User: The target is a HIT domain-containing protein from Alphaproteobacteria: MDRRLLDVSYPVVELETAVVRLWRDFTHPGRALLIPLAEVREIHDLEAEDYFLLMAELRRLSRVLARLYQADKMNLACFGNQVPWLHWHVIPRRRDDAQWPLSVWEELPDPSPVDDEVLAEHAERLHWALLDDDGEMS
The starting antibody Fv, numbered sequentially along each chain, is: VH: EVQLVESGGGLIQPGGSLRLSCVVSGFTFSRSNMSWIRQAPGKGLEWVSVIDSEGVAKYADSVKGRFTISRDSSQNTLYLQMNSLRAEDTAVYYCARLRGKNGAWGQGTLVTVSS VL: DIQMTQSPSPLSASVGDRVTITCQASQDIGEFLNWYQQKPGKAPKLLIHDAKKLQAGVPSRFSGSGSGTDFTFTISSLQPEDIATYYCQQDLDAEGTFGGGTKVEIK

Folding the sequences together gives this model.
Amino acid sequence: MDRRLLDVSYPVVELETAVVRLWRDFTHPGRALLIPLAEVREIHDLEAEDYFLLMAELRRLSRVLARLYQADKMNLACFGNQVPWLHWHVIPRRRDDAQWPLSVWEELPDPSPVDDEVLAEHAERLHWALLDDDGEMS
Amino acid sequence: EVQLVESGGGLIQPGGSLRLSCVVSGFTFSRSNMSWIRQAPGKGLEWVSVIDSEGVAKYADSVKGRFTISRDSSQNTLYLQMNSLRAEDTAVYYCARLRGKNGAWGQGTLVTVSS
Amino acid sequence: DIQMTQSPSPLSASVGDRVTITCQASQDIGEFLNWYQQKPGKAPKLLIHDAKKLQAGVPSRFSGSGSGTDFTFTISSLQPEDIATYYCQQDLDAEGTFGGGTKVEIK
């Protein structure tokens, strides 16, 4: 895993096809990274089975974050211009957040980092929520 | 339909041991967090323990070191090993999935700890 | 741990009365609060999830409100079949702790 992703994030859990990490800066609480275990550059470089399983995990991460952080909208982004290995930003957005309705990459606010104790608390909640299959039951 | 069926309760003397079982059907047990909740006679609901799908567990302070939650996904069964039982552990024990609108409960099994 | 404080307990009311039960969390739990009904000898039954959303089949006389630390459960017109003990339960962390319960009795 690229160190640049590790430096800006806190570990949450390893899923079947990807690792979930929590963004350290809380300008948008619950902003997370989904990082495929398969180190490929582009989404089209994934084998079809891996692609479908990864998309199911992306969908689950989005649903769980939306609930935990009471999002008005989810933003999902996949770039790779600096860190070329395939990864997603999965970002809960609220109408009262600092940058609404802009993307989180526009008009960057001053950083809002939090202590590791706060990160650990949020990571634990996300970990427990992601391992529960409530999205697959009626 | 979702069903949770507890068993293994009974009368035991203080210091004794019991193992509770909960057989589950109607949902993907291997991917669910599972909990034990107890209720002493005439008292409220008390969380006892929870276990995630990877076997990581948490316990109420009142039972730490004495109770062990475990699961067997091949048998769709949740367990609670209760050691060093005390009179205050007397309760109906419920197996439960405590997850929002998809919560589900068994009917409970009575554990009586009395000399 | 997140502690849940529930009041009143017990509560007596007449058929047709408006019944209000409150629940206070020891920390901000957003809307991660559920309300359960338990009749004697039965497992608890979920009535309301996410603070204010009724489960399917639950009569509209039941309602919930609040967010953060202060929550309210209301029965708009008490019916004889509503005699039960009511519990709040936080759903933010894995422990899922309960309030002390409110026994509702008919005068």

Model: All structures and effects described here are model predictions, untested by experiment.

User: What does heavy-chain p.Asn33Glu + p.Ile51Leu + p.Lys58Asn do?

Model: Asn33 hydrogen-bonds to the backbone of target Trp128 and contacts target Asp132. Ile51 grazes that tryptophan, while Lys58 lies against it and salt-bridges target Glu124. Predicted affinity is far lower, with no reliable pose. Placing an acid beside Asp132 and removing the salt bridge could both contribute.

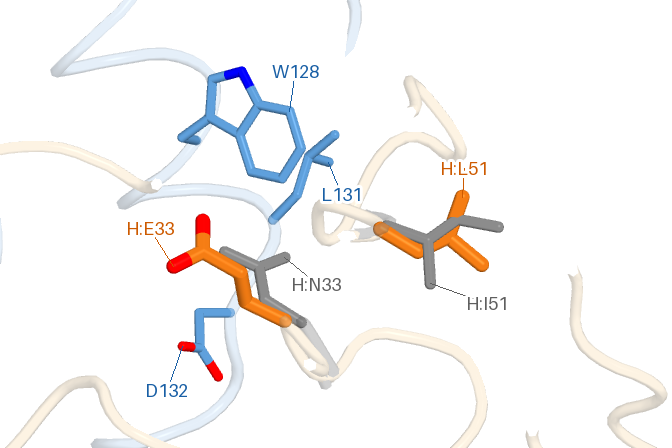
Heavy-chain p.Asn33Glu + p.Ile51Leu overlaid on the baseline pose near target Trp128, Leu131 and Asp132, with old side chains gray, new ones orange and target residues blue. Here and below, any dashes link polar atoms that lie close in one sampled model; only those that persist from model to model count as bonds in the text.

User: And heavy-chain p.Phe27Ile + p.Asp52Arg with light-chain p.Ala94Ile?

Model: Phe27 has no persistent contact, Asp52 rests on target Trp128 and Leu131, and Ala94 also meets Trp128. Computed binding goes down sharply, and the complex is uncertain. Two larger side chains may crowd the tryptophan.

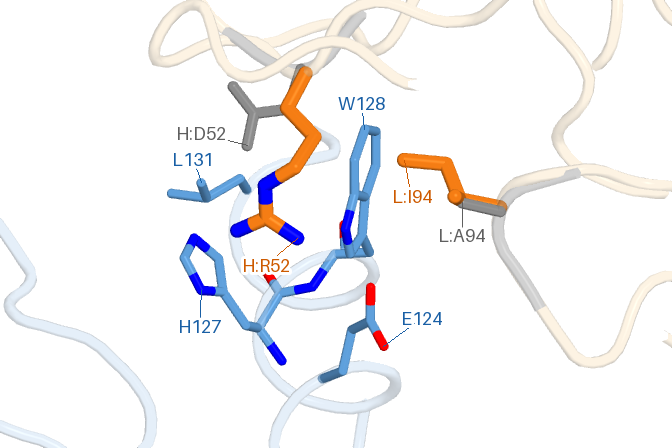
Heavy-chain p.Asp52Arg and light-chain p.Ala94Ile overlaid on the baseline pose around target Trp128 and Leu131.

User: What about heavy-chain p.Ser32Gly with light-chain p.Leu92Ile?

Model: Ser32 brushes target Leu131 and Asp132, and Leu92 packs against target Arg125. The variant scores below the baseline in the predictions. Ile92 keeps its contact and Gly32 skims target Asp132 and Asp134, so contacts explain little. Glycine might loosen CDR-H1.

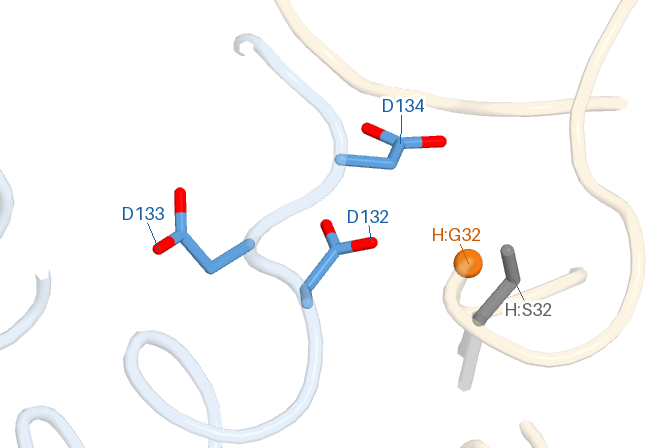
Heavy-chain p.Ser32Gly beside target Asp132, Asp133 and Asp134.

User: How does heavy-chain p.Thr28Tyr + p.Arg31Met fare?

Model: Thr28 only grazes target Glu136. Arg31 lies against target Asp133, sharing a backbone hydrogen bond, but is also near the like-charged target Arg60. The pair is predicted to be strongly deleterious. No dependable pose emerges, though losing a positive charge beside an acidic loop is a plausible cause.

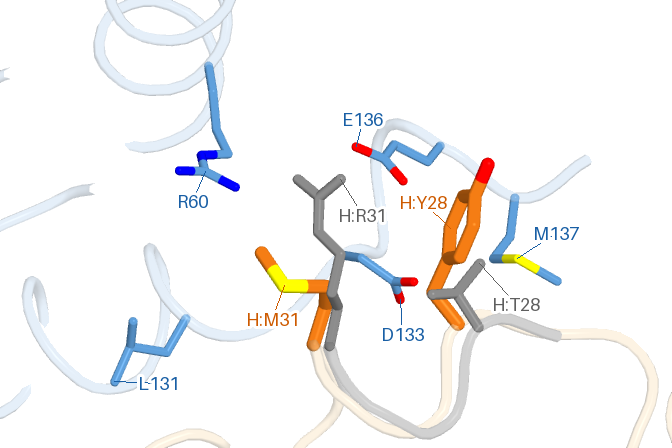
Heavy-chain p.Thr28Tyr + p.Arg31Met overlaid on the baseline pose near target Arg60, Asp133 and Glu136.

User: What happens with heavy-chain p.Arg31Tyr alone?

Model: This replaces the same arginine between target Asp133 and Arg60. Predicted affinity is much lower. Tyr31 keeps the backbone bond but packs against target Met137 instead of Asp133. Arginine's fit to the acidic loop apparently outweighs any repulsion from Arg60.

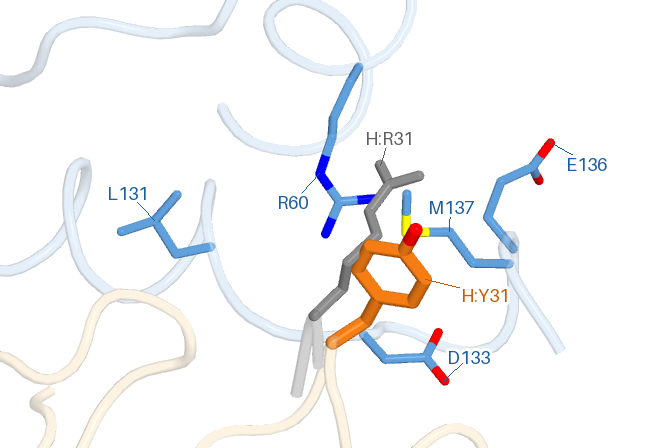
Heavy-chain p.Arg31Tyr near target Arg60, Asp133 and Met137.

User: And heavy-chain p.Asp52Phe with light-chain p.Ala94Val?

Model: Both original residues touch target Trp128, and Asp52 also meets target Leu131. Computed binding goes down steeply, leaving the pose unresolved. Although that surface is hydrophobic, there may be too little room for extra bulk.

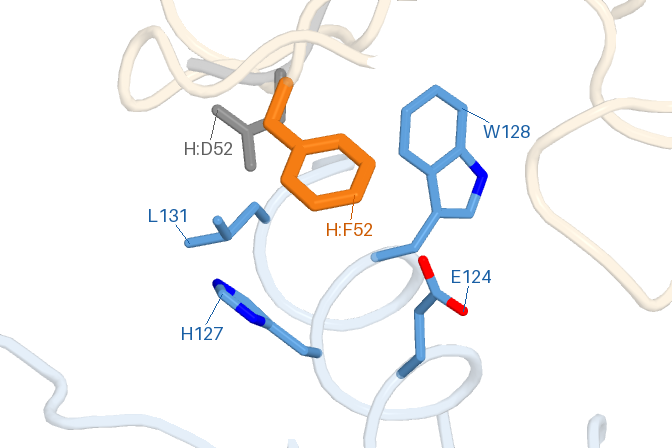
Heavy-chain p.Asp52Phe beside target His127, Trp128 and Leu131.

User: What does heavy-chain p.Glu54Lys do?

Model: Glu54, in CDR-H2, rests on target Leu131. Predicted affinity is higher, making this the baseline. Lys54 keeps that packing and hydrogen-bonds to the backbone of target Glu14. Heavy-chain Asp52 gains a hydrogen bond to target His127, while heavy-chain Ser53 loses one to Leu131's backbone. Lysine probably helps because its amine can donate a bond that glutamate cannot.

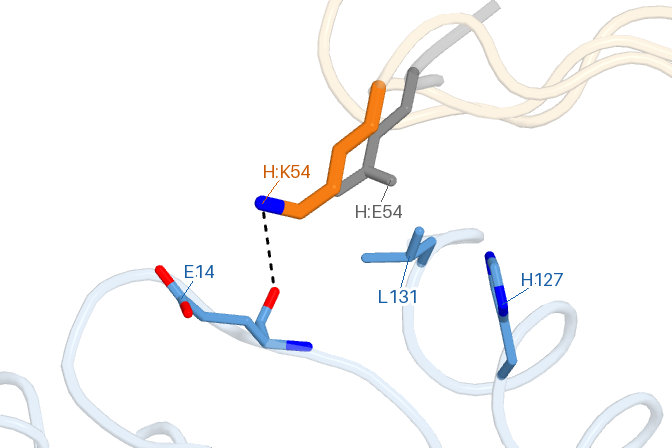
Heavy-chain p.Glu54Lys with target Glu14, His127 and Leu131.

User: What about heavy-chain p.Asn33Gln + p.Asp52Phe with light-chain p.Ala94Glu?

Model: All three original residues contact target Trp128. Asn33 hydrogen-bonds to it and to target Asp132, and Asp52 to target His127. In the predictions this scores far below the baseline, without a trustworthy pose. Every substitution adds size, again suggesting crowding.

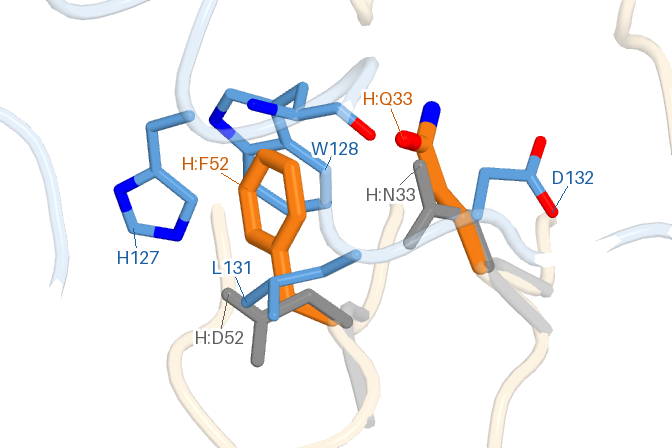
Heavy-chain p.Asn33Gln + p.Asp52Phe overlaid on the baseline pose around target His127, Trp128 and Asp132.

User: And heavy-chain p.Ser32Ala + p.Ser53Arg + p.Ala57Thr with light-chain p.Asp91Glu?

Model: Ser32 skims target residues Leu131 to Asp133, Ser53 grazes Leu131, and Ala57 has no steady partner. Asp91, originally salt-bridged to target Arg67, now hardly reaches it. The set is predicted to be beneficial, and all four carry forward. Arg53 packs against Leu131 and Glu91 restores the bridge, while Ala32 and Thr57 touch the target only lightly. Longer reach at 53 and 91 may explain the gain, but neither is isolated.

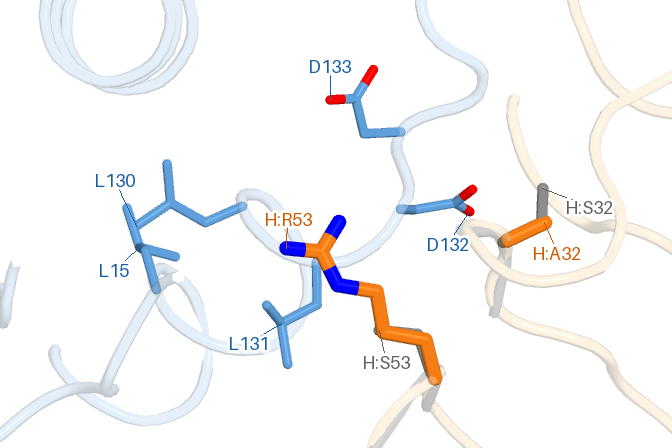
Heavy-chain p.Ser32Ala + p.Ser53Arg near target Leu131, Asp132 and Asp133.

User: How does heavy-chain p.Asn33Lys + p.Arg53Ile with light-chain p.Phe32Trp fare?

Model: Asn33 bonds to target Trp128 and Asp132, Arg53 covers target Leu131, and Phe32 lies on target Arg67 and Leu68. Computed binding goes down markedly, and no clear pose forms. Lysine or tryptophan could overfill its site, but the cause cannot be singled out.

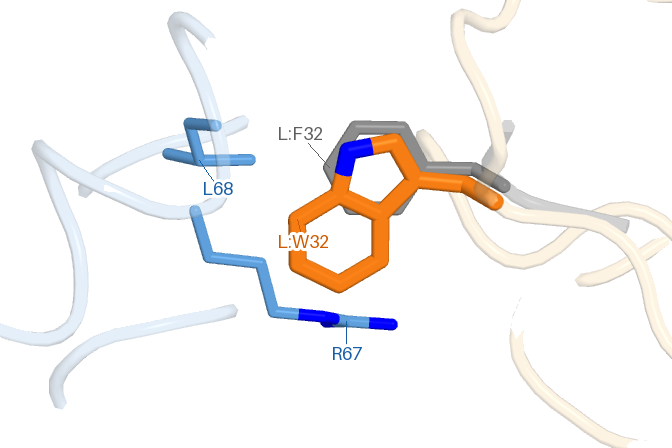
Light-chain p.Phe32Trp overlaid on the baseline pose beside target Arg67 and Leu68.

User: What about heavy-chain p.Val56Glu with light-chain p.Gly30Ser?

Model: Val56 packs against target His127, and Gly30 brushes target Gln70. The pair is predicted to be roughly neutral, so the baseline stays. Glu56 only skims His127 and target Trp128, and Ser30 remains marginal. Neither seems to add a useful interaction here.

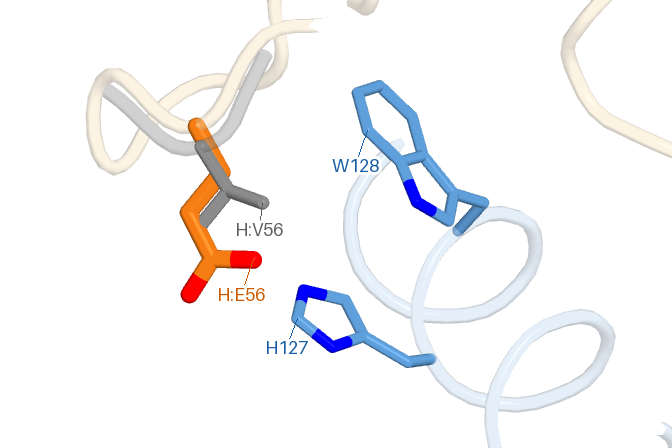
Heavy-chain p.Val56Glu near target His127 and Trp128.

User: And heavy-chain p.Thr28Val + p.Ala32Gly with light-chain p.Asp93Thr?

Model: Thr28 now rests on target Asp134, Ala32 grazes target Asp132 and Asp133, and Asp93 lightly touches target Arg125. Predicted affinity is lower. Val28 loses its contact, although heavy-chain Arg99 picks up Asp134, and Gly32 and Thr93 stay peripheral. The lost contact, a looser loop or the missing charge near Arg125 could each matter.

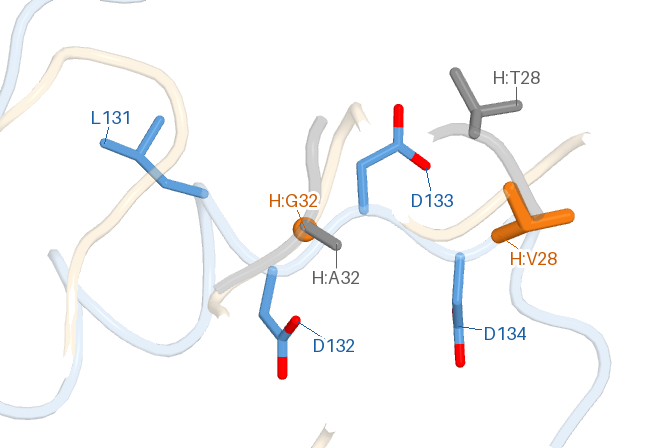
Heavy-chain p.Thr28Val + p.Ala32Gly near target Asp132, Asp133 and Asp134.

User: What does heavy-chain p.Thr28His + p.Arg97Tyr do?

Model: Thr28 contacts target Asp134, and Arg97 in CDR-H3 salt-bridges both that residue and target Asp132. The variant is predicted to be highly deleterious, with no convincing pose. Tyrosine cannot replace those charge pairs, a likely cause, though His28 may contribute.

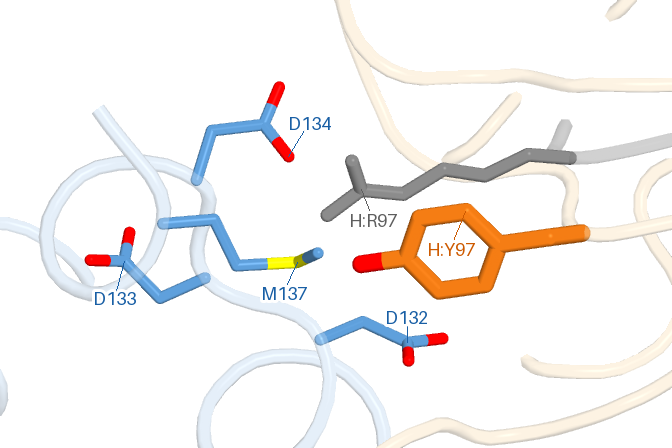
Heavy-chain p.Arg97Tyr beside target Asp132 and Asp134.

User: What about heavy-chain p.Asp52Asn + p.Val56Glu?

Model: Asp52 hydrogen-bonds to target His127 and packs against target Trp128 and Leu131, while Val56 rests on His127. Computed binding goes up, and this becomes the baseline. Asn52 keeps the packing, and Glu56 takes over the His127 bond and meets Trp128. Heavy-chain Asn33 and Arg99 each lose a bond to the target backbone. Since Glu56 brings no gain in the earlier variant that keeps Asp52, removing the neighboring charge may let it settle.

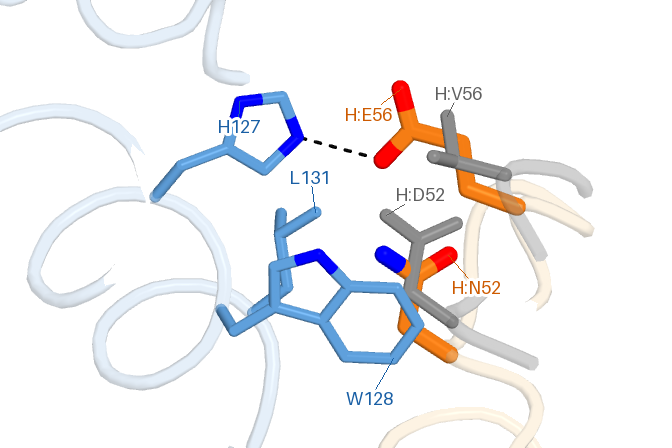
Heavy-chain p.Asp52Asn + p.Val56Glu with target His127, Trp128 and Leu131.

User: And heavy-chain p.Arg99Tyr with light-chain p.Gly30Ser + p.Ala94Pro?

Model: Arg99 salt-bridges target Asp132 but sits near target Arg60 and Arg67. Gly30 grazes target Gln70, and Ala94 touches target Trp128. The variant scores above the baseline in the predictions and replaces it. Tyr99 packs against Asp132 and target Asp134, though heavy-chain Arg97 loses its bridge to the latter. Pro94 keeps the tryptophan contact and Ser30 stays marginal. Reduced repulsion and a stiffer CDR-L3 are both plausible reasons.

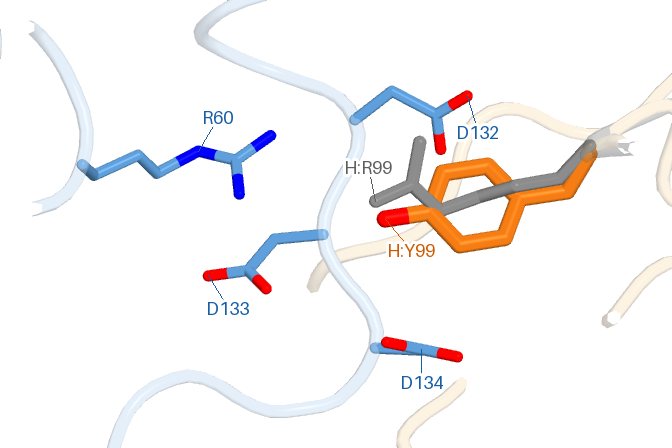
Heavy-chain p.Arg99Tyr near target Arg60, Asp132 and Asp134.

User: How does heavy-chain p.Arg53Asn with light-chain p.Pro94Ala fare?

Model: Arg53 lies on target Leu131 and Pro94 on target Trp128. Predicted affinity is lower. Both contacts persist, and Asn53 and heavy-chain Asn33 gain bonds to the target backbone, but light-chain Asp93 loses a salt bridge to target Arg125. That bridge, arginine's reach or proline's rigidity may be worth more than the added hydrogen bonds.

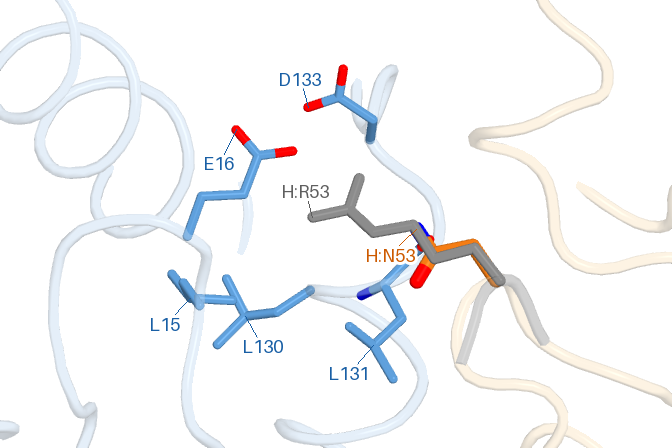
Heavy-chain p.Arg53Asn near target Leu15, Leu130 and Leu131.

User: Which design is best overall?

Model: It combines heavy-chain p.Ser32Ala + p.Asp52Asn + p.Ser53Arg + p.Glu54Lys + p.Val56Glu + p.Ala57Thr + p.Arg99Tyr with light-chain p.Gly30Ser + p.Asp91Glu + p.Ala94Pro. Its predicted affinity is far higher than the starting antibody's, and its interface is confidently modelled.

Its sequence is: VH: EVQLVESGGGLIQPGGSLRLSCVVSGFTFSRANMSWIRQAPGKGLEWVSVINRKGETKYADSVKGRFTISRDSSQNTLYLQMNSLRAEDTAVYYCARLYGKNGAWGQGTLVTVSS VL: DIQMTQSPSPLSASVGDRVTITCQASQDISEFLNWYQQKPGKAPKLLIHDAKKLQAGVPSRFSGSGSGTDFTFTISSLQPEDIATYYCQQELDPEGTFGGGTKVEIK

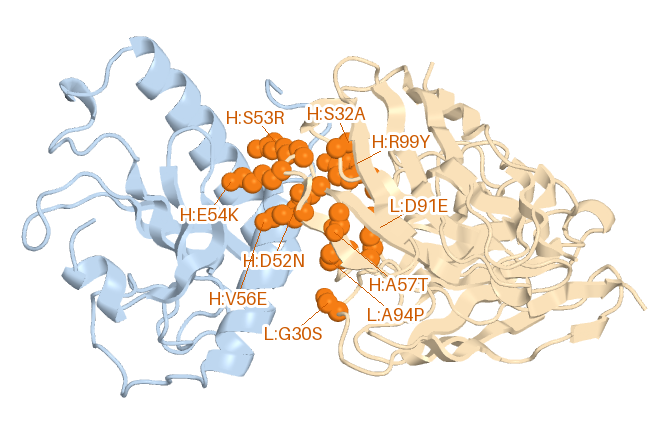
The final complex, with the target pale blue, the binder pale orange and side chains that differ from the start as orange spheres.

User: What does this target want from a binder?

Model: The predictions favor compact residues around target Trp128: heavy-chain Asn33, Val50 and Asn52, and light-chain Pro94. Longer heavy-chain side chains suit the edges, with Arg53 and Lys54 on target Leu131, Lys54 also reaching target Glu14's backbone, Glu56 bonding to target His127 and Lys58 pairing with target Glu124.

The target's acidic loop favors heavy-chain Arg31 at Asp133 and Arg97 at Asp132, but neutral tyrosine suits heavy-chain 99, near the target's own arginines. In the light chain, Asp50 and Phe32 meet target Arg67, while Leu92 and Asp93 meet target Arg125.

The predictions most clearly discourage replacing heavy-chain Arg31 with tyrosine. From combined substitutions only, they also argue against extra bulk at heavy-chain 33 and 52, branched or acidic residues at light-chain 94, glycine at heavy-chain 32, and losing heavy-chain Thr28, Lys58 or Arg97.